# Edits to a nanobody directed at a BolA family transcriptional regulator

The target was a small protein annotated as a BolA family transcriptional regulator. Its binding site consisted of a helical surface and the loops that follow it.

Target sequence: MSCHTTDFKGSVIDALQEAIERQIPSSQAEVSGGGGHFSINVTSPAFAGKNMLESQRMVYSAIAHLMAGDAAPVHAVDSLKTRTPPSA

Starting nanobody sequence: DVQLVESGGGLVQPGGSLRLSCAASGFTDSIFFMGWFRQAPGKEREFIGAIIWFNGEAFYAVSVKGRFTISRDNSKNTLYLQMNSLRPEDTAVYYCAAVDLLRLGRSSNYDYWGQGTLVTVSS

This is the structural model for those sequences.
């Protein structure tokens, strides 16, 4: 039941990275932060041809289970950046 | 801006059911979550559940698991809360809220709120 901010034995940063990299093809996620507030940078060829809203929606969908609710470990995404790989 | 109006609240007996609606206007493609909260007298506001608007995936607080269901009707821009097996402790003002992706960079808090609809569960 009690799924408070410490329901992960590991870090919330690792959970965010794993969720993003599992869901978004060929992605690398860089996550920093703590205390429920995180900054996220995601690089993937999957963002090619997408505008900012579409790209951010992909990331938020991947981590929604970590954000939905008052007991969720992610309270704020202070910064979300999405980009394609340099040679894409 | 998005405006949210809840309806469907009222008096219901324990064990009963009630369906709340939240009509949204000014809705944009950037709305990501829509959800329900409640606040009982003298208590902090409590999350009930939320839905990812564009795909319908729903998330629930443990306190209402198995009793409440969130759904939406995209054609009417309306969010619903079906409440079953109601208990006196479910008595509260119920609020609809929405998260806009264009505003998430500042905080994770819900950006838009309705004025609430009162649900009273009593004999």
């Amino acid at each position: 039941m009690s799924c408070h901010t410490t329901d992960f034995k590991g870090s919330v940063i690792d959970a965010l990275q794993e969720a993003i990299e599992r869901q978004i093809p060929s992605s690398q996620a860089e996550v920093s932060g703590g205390g429920g507030h995180f900054s996220i940078n995601v690089t993937s060829p999957a963002f090619a041809g997408k505008n900012m809203l579409e790209s951010q929606r992909m990331v938020y969908s991947a981590i929604a289970h970590l954000m939905a609710g008052d007991a969720a470990p992610v309270h704020a995404v202070d910064s979300l950046k999405t980009r394609t790989p340099p040679s894409a | 801006d998005v405006q949210l109006v809840e309806s469907g609240g009222g008096l219901v007996q324990p064990g009963g059911s009630l369906r709340l609606s939240c009509a949204a206007s000014g809705f944009t493609d950037s709305i990501f979550f829509m959800g329900w909260f409640r606040q009982a007298p003298g208590k902090e506001r409590e999350f009930i559940g939320a839905i990812i608007w564009f795909n319908g995936e729903a998330f629930y607080a443990v306190s209402v698991k198995g009793r409440f269901t969130i759904s939406r009707d995209n054609s009417k821009n309306t969010l619903y809360l079906q409440m079953n097996s109601l208990r006196p402790e479910d008595t509260a003002v119920y609020y609809c809220a929405a998260v806009d992706l264009l505003r998430l960079g500042r905080s994770s808090n819900y950006d838009y709120w309705g004025q609430g609809t009162l649900v009273t569960v009593s004999s």

All structures and outcomes described here were computed rather than measured, and real binding may differ. Numbering is sequential along each chain, not by an antibody scheme, and residues belong to the binder unless assigned to the target.

In the starting model, the three binding loops (CDR1 to CDR3) laid mostly hydrophobic side chains along the target from Leu53 to Ala68, and CDR3 also reached target His75. Each mutant was made from, and compared with, the best design so far, called the template.

## Phenylalanine 32 to alanine, leucine 101 to phenylalanine and leucine 104 to tryptophan

This mutant was predicted to be a worse binder and was set aside. In CDR1, Phe32 had rested on target Tyr60, Ser61 and Ala64, whereas alanine made no stable contact. In CDR3, Phe101 added target Gln56, and Trp104 exchanged target Tyr60 for Val77. The larger CDR3 rings apparently did not compensate for reduced packing around the target tyrosine.

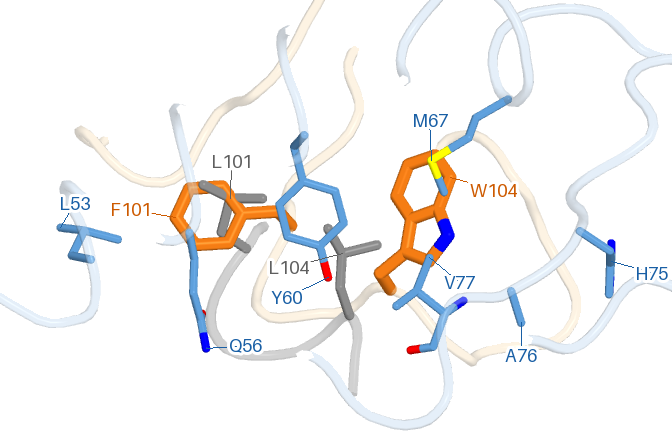
Leucine 101 to phenylalanine and leucine 104 to tryptophan near target Leu53, Tyr60 and Val77, with old side chains gray, new ones orange and target residues blue. The close-ups each come from a single predicted structure, whose polar contacts are dashed; the text goes by what most predictions agree on, which may be fewer bonds.

## Aspartate 29 to tryptophan, phenylalanine 32 to tyrosine and serine 108 to histidine

These edits were expected to weaken the complex and were not kept. Asp29 in CDR1 had made a backbone hydrogen bond to target Arg57, and Ser108 in CDR3 had bonded to the backbone of target His75. Bulkier residues may have crowded these sites, but the mutant could not be placed reliably enough to tell.

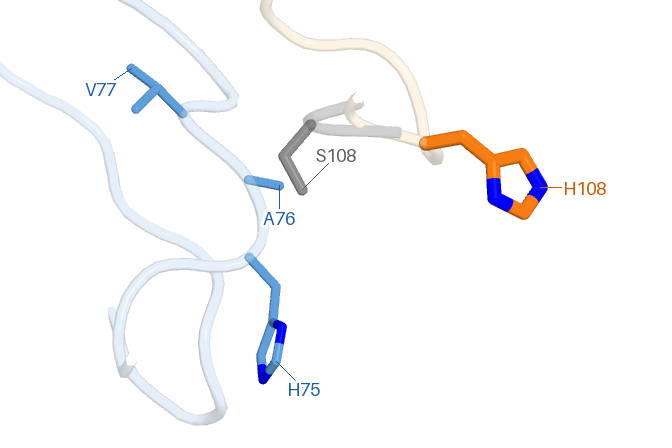
Serine 108 to histidine, overlaid on the template's pose, near target His75, Ala76 and Val77.

## Aspartate 29 to tyrosine, phenylalanine 32 to proline and phenylalanine 54 to tyrosine

Relative to the template, this combination seemed in the model to strongly disfavor complex formation. Its position on the target was uncertain. Proline removed the ring that had met target Tyr60 and may have distorted CDR1, while the other edits altered two residues that had touched target Arg57.

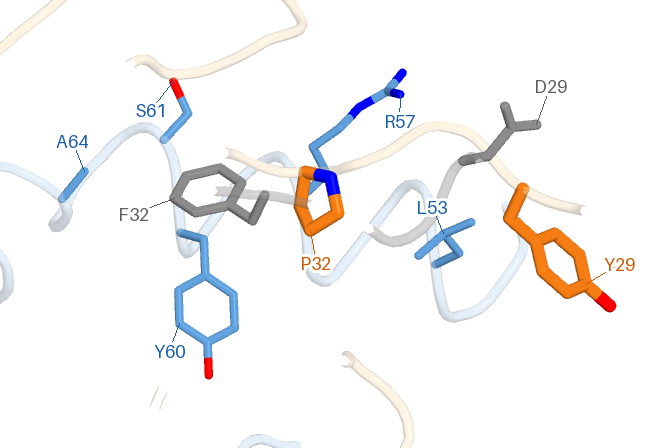
Phenylalanine 32 to proline and aspartate 29 to tyrosine near target Arg57, Tyr60 and Ala64.

## Phenylalanine 32 to tyrosine, phenylalanine 33 to valine and phenylalanine 59 to tyrosine

The binder with these edits was predicted to fall far short of the template, and its pose was unresolved. Phe33 in CDR1 and Phe59 in CDR2 had both covered target Ala64 and Ala68. Small alanines let large rings approach a helix closely, so a shorter valine or an added hydroxyl may have spoiled the fit.

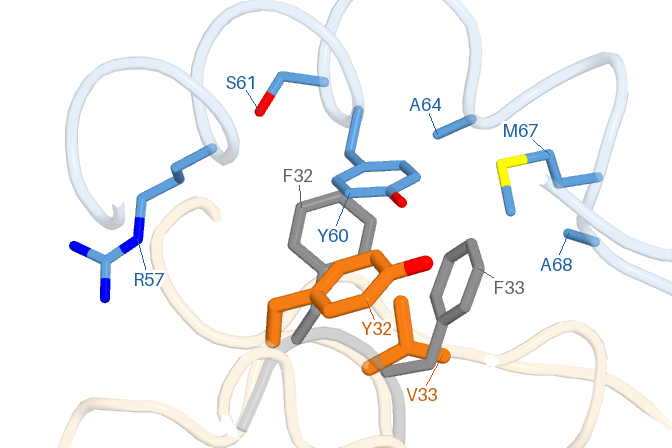
Phenylalanine 32 to tyrosine and phenylalanine 33 to valine, overlaid on the template's pose, near target Tyr60, Ala64 and Ala68.

## Alanine 58 to threonine and leucine 101 to isoleucine

Compared with the template, this pair produced tighter predicted binding, and the mutant became the new template. Ile101 retained leucine's contacts with target Leu53, Arg57 and Tyr60 and added Gln56, suggesting that its different branching suited the helix. Position 58 in CDR2 had no persistent contact before or after, although an indirect contribution could not be excluded.

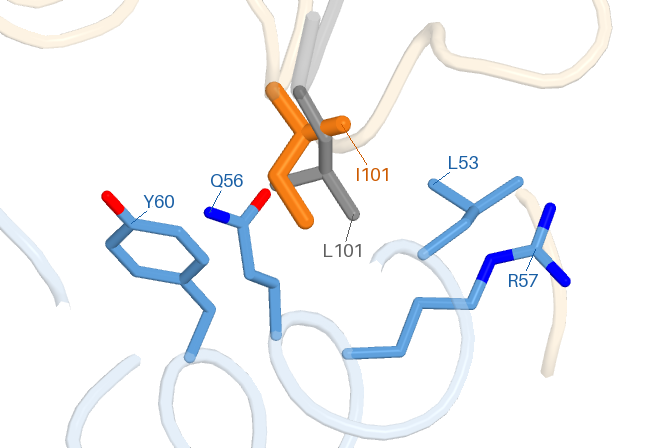
Leucine 101 to isoleucine near target Leu53, Gln56, Arg57 and Tyr60.

## Aspartate 29 to asparagine, isoleucine 52 to leucine and phenylalanine 54 to proline

The model marked this mutant as probably a much worse binder. Asn29 preserved the backbone hydrogen bond to target Arg57, and Leu52 in CDR2 touched target Ser61 as well as Ala64. Pro54, however, lost the ring's packing against target Arg57. That loss, perhaps with strain in CDR2, was the likeliest explanation.

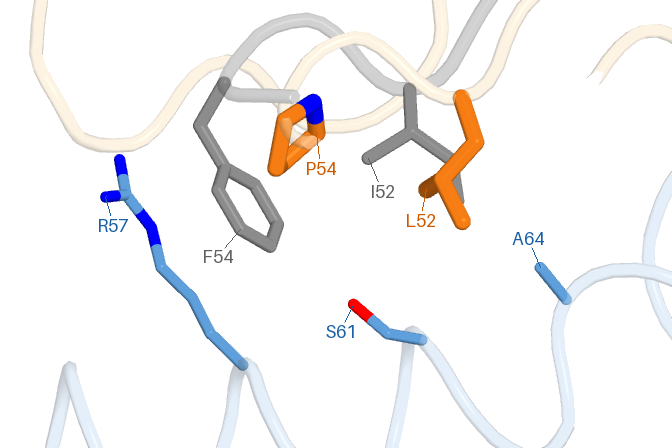
Isoleucine 52 to leucine and phenylalanine 54 to proline near target Arg57, Ser61 and Ala64.

## Phenylalanine 32 to tyrosine, leucine 102 to aspartate and glycine 105 to asparagine

These edits were expected to strengthen the complex, and all three were carried forward. In the template, Phe32 had contacted only target Tyr60. Tyr32 also hydrogen bonded to that residue's backbone and reached target Ala64 and Met67. In CDR3, position 102 lost its marginal contacts and Asn105 merely grazed target Asp78.

Elsewhere, Asn55 gained a hydrogen bond to target Ser61, while Ile101 lost target Leu53, Gln56 and Arg57. The two earlier mutants containing Tyr32 had therefore probably suffered from their accompanying edits or different background.

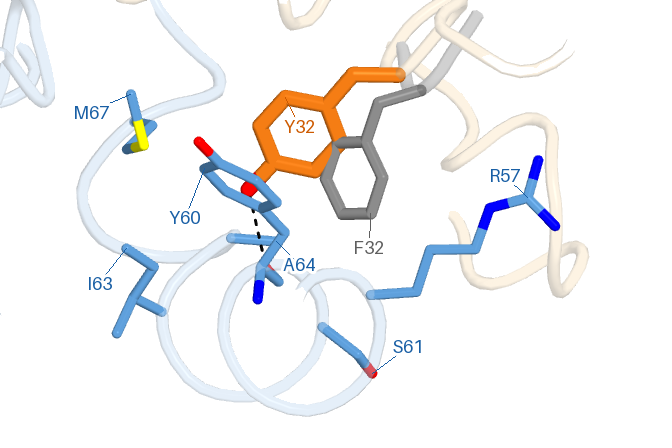
Phenylalanine 32 to tyrosine near target Tyr60, Ala64 and Met67.

## Aspartate 29 to proline and phenylalanine 54 to serine

Against the new template, this pair was predicted to disfavor complex formation heavily, and no dependable pose emerged. Asp29 had engaged target Leu53 and Arg57, and Phe54 had lain against target Arg57 and Ser61. Proline restricts the backbone and serine offers little nonpolar surface, so either could have loosened this end of the interface.

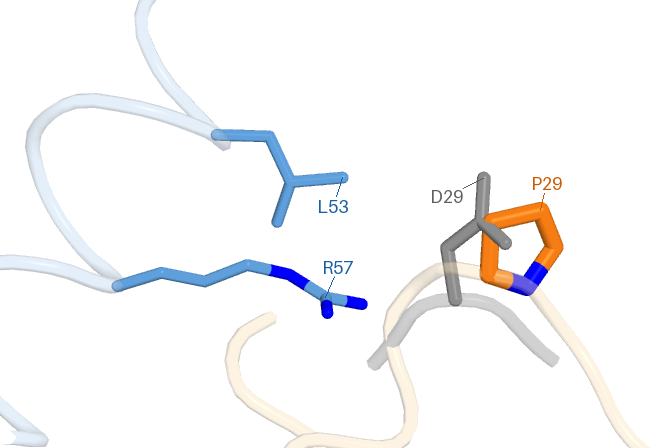
Aspartate 29 to proline near target Leu53 and Arg57.

## Tyrosine 32 to valine, phenylalanine 33 to methionine and isoleucine 101 to valine

This binder greatly underperformed the template in the prediction. Val32 still touched target Tyr60 but lost the hydrogen bond and its other packing. Met33 gave up target Ala64, and Phe59 lost target Ala68, while Val101 stayed on target Tyr60. New contacts from Ile52 and Asn109 apparently could not replace two aromatic rings.

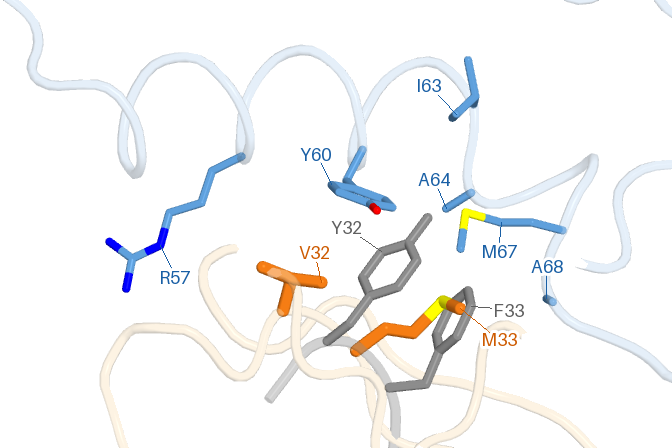
Tyrosine 32 to valine and phenylalanine 33 to methionine near target Tyr60, Ala64, Met67 and Ala68.

## Tyrosine 32 to arginine and phenylalanine 59 to isoleucine

These edits produced far looser computed binding than the template, with no trustworthy placement. Arginine brought a charge to a position facing the largely nonpolar target Tyr60, Ala64 and Met67. Isoleucine may also have been too small to span target Ala64, His65 and Ala68 as Phe59 had.

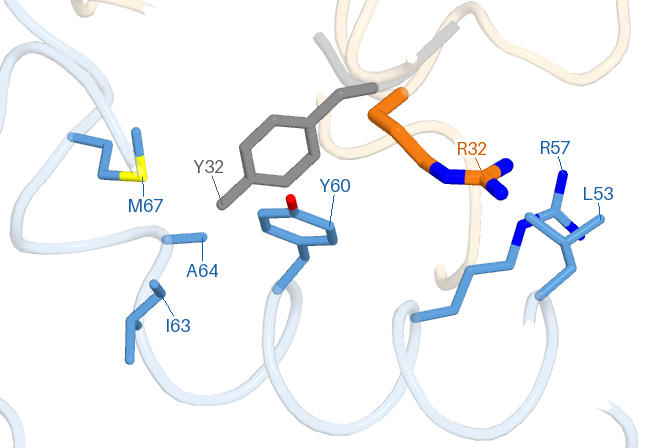
Tyrosine 32 to arginine, overlaid on the template's pose, near target Tyr60, Ala64 and Met67.

## Phenylalanine 33 to tryptophan, phenylalanine 54 to glutamine and asparagine 55 to alanine

The prediction was for a much poorer binder, whose contacts could not be assigned. Tryptophan may have been too large for the space against target Ala64, Met67 and Ala68. The CDR2 edits also removed the ring on target Arg57 and the asparagine bonded to target Ser61, so no single cause stood out.

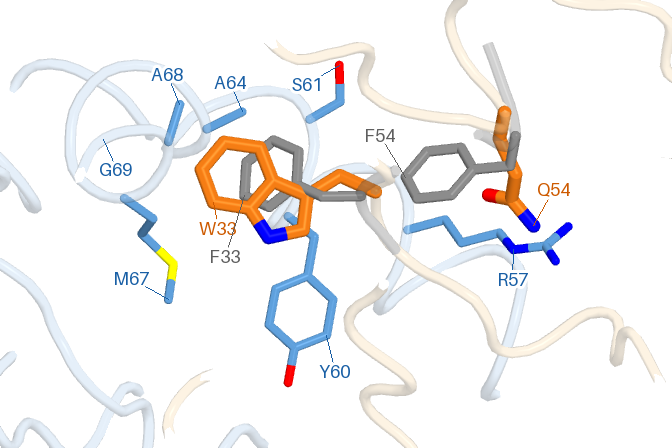
Phenylalanine 33 to tryptophan and phenylalanine 54 to glutamine, overlaid on the template's pose, near target Arg57, Ala64 and Ala68.

## Threonine 28 to glycine, tyrosine 32 to aspartate and asparagine 105 to glycine

This set was expected to weaken the complex greatly, and it left the pose in doubt. Thr28 and Asn105 had made little or no contact. Suspicion thus fell on the short, charged aspartate replacing a ring against target Tyr60, Ala64 and Met67, although the glycines could also have made the loops more flexible.

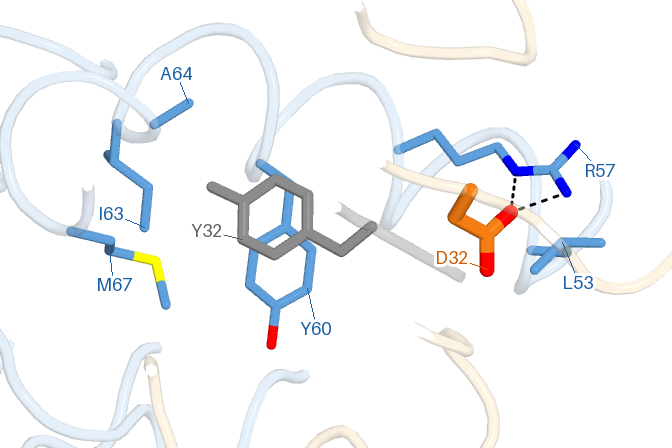
Tyrosine 32 to aspartate near target Tyr60, Ala64 and Met67.

## Tyrosine 32 to phenylalanine, serine 107 to lysine and serine 108 to asparagine

Relative to the template, these edits seemed in the model to favor complex formation, and they were adopted. Phe32 contacted only target Tyr60, without tyrosine's hydrogen bond, and Asn55 and Tyr110 lost hydrogen bonds too. Both CDR3 serines had skimmed target His75; Lys107 now brushed it and Ala76, while Asn108 made no lasting contact.

Meanwhile, Ile52 gained target Ser61, and Ile101 regained target Leu53 and Gln56. Better packing may have outweighed the lost bonds, but the contacts explained the improvement only partly.

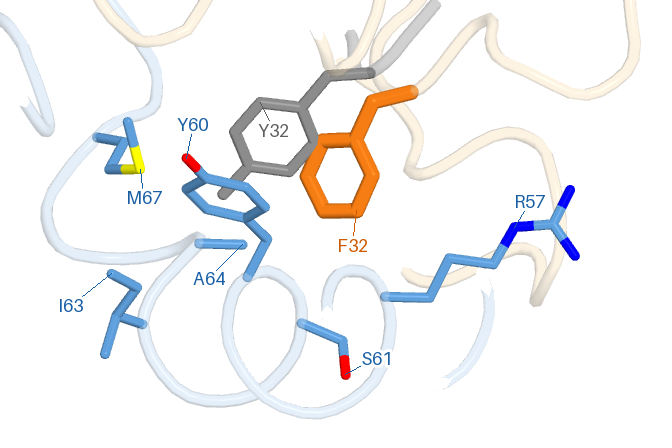
Tyrosine 32 to phenylalanine near target Tyr60, Ser61 and Ala64.

## Serine 30 to phenylalanine and isoleucine 52 to valine

The binder with this pair was predicted to trail the new template by a wide margin. Phe30 in CDR1 created a contact with target Leu53, but Ile101 lost that residue along with target Gln56 and Arg57. The shorter Val52 lost target Ser61 and scarcely reached Ala64. Gains by Phe32 and Asn55 apparently did not offset these losses.

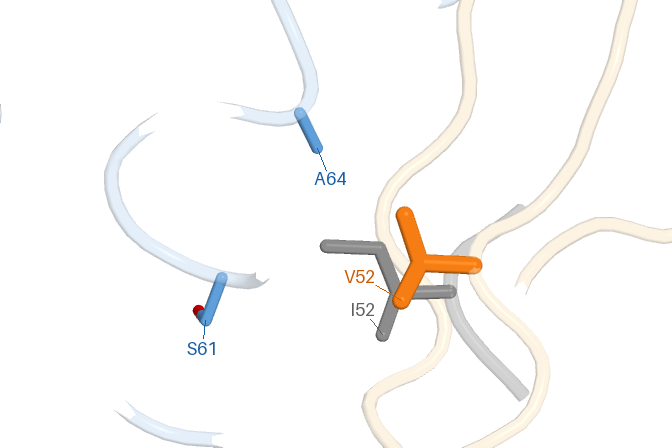
Isoleucine 52 to valine near target Ser61 and Ala64.

## Serine 30 to leucine, phenylalanine 54 to threonine and phenylalanine 59 to leucine

Compared with the template, these edits gave much looser modelled binding and no reliable arrangement. Ser30 had made no stable contact, but the two CDR2 rings had covered target Arg57, Ala64, His65 and Ala68 between them. Shrinking both plausibly removed too much packing surface.

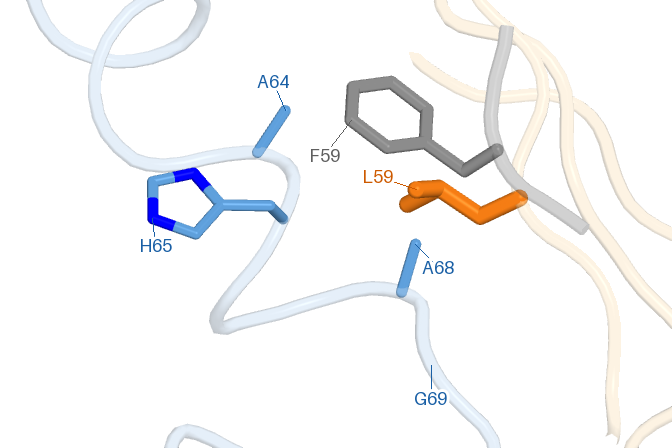
Phenylalanine 59 to leucine near target Ala64, His65, Ala68 and Gly69.

## Asparagine 55 to serine, phenylalanine 59 to leucine and leucine 104 to valine

This mutant was computed to be a far worse binder. Ser55 lost a faint contact with target Ser61, and Leu59 kept target Ala64 but not His65 or Ala68. Leu104 had packed against target Tyr60 and Met67 and shared a backbone hydrogen bond with target Val77, none of which Val104 retained. Ile101 also lost packing. The shortened side chains seemed to cost more than new contacts from Asn109 and Tyr110 returned.

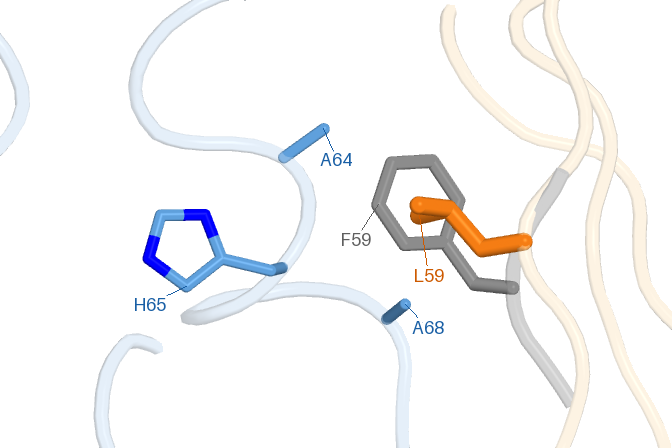
Phenylalanine 59 to leucine near target Ala64, His65 and Ala68.

## The retained edits and what the predictions favored

The best design was predicted to bind far better than the starting nanobody. It carried alanine 58 to threonine, leucine 101 to isoleucine, leucine 102 to aspartate, glycine 105 to asparagine, serine 107 to lysine and serine 108 to asparagine, with position 32 back at phenylalanine.

Final sequence: DVQLVESGGGLVQPGGSLRLSCAASGFTDSIFFMGWFRQAPGKEREFIGAIIWFNGETFYAVSVKGRFTISRDNSKNTLYLQMNSLRPEDTAVYYCAAVDIDRLNRKNNYDYWGQGTLVTVSS

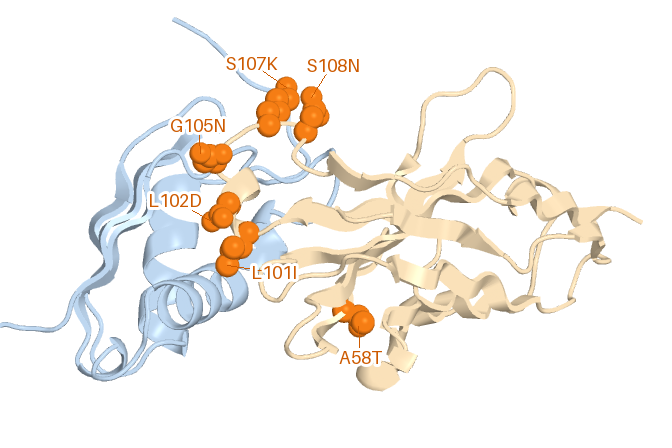
The final complex, with the target pale blue, the binder pale orange and side chains differing from the start as orange spheres.

The final interface was modelled with confidence, and the predictions favored broad hydrophobic coverage of the target's helical surface. This called for phenylalanine or tyrosine at position 32 against target Tyr60, Phe33 and Phe59 over target Ala64 and Ala68, and Phe54 against target Arg57. Branched aliphatic residues completed the surface, with Ile52 on target Ser61 and Ala64, Ile101 spanning target Leu53 to Tyr60, and Leu104 on target Tyr60 and Met67.

Asp29 and Leu104 supplied backbone hydrogen bonds to target Arg57 and Val77, respectively. From the framework, Phe47 covered target Ala68 and Gly69, and Arg45 formed a salt bridge with target Asp70.

Because edits always came in groups, preferences at single positions remained inferences. The predictions accepted polar or charged residues at the peripheral positions 58, 102, 105, 107 and 108. They disfavored mutants that put proline into the contacting parts of CDR1 or CDR2, shortened Ile52 or Leu104 to valine, or replaced the rings at positions 32, 33, 54 and 59 with nonaromatic side chains.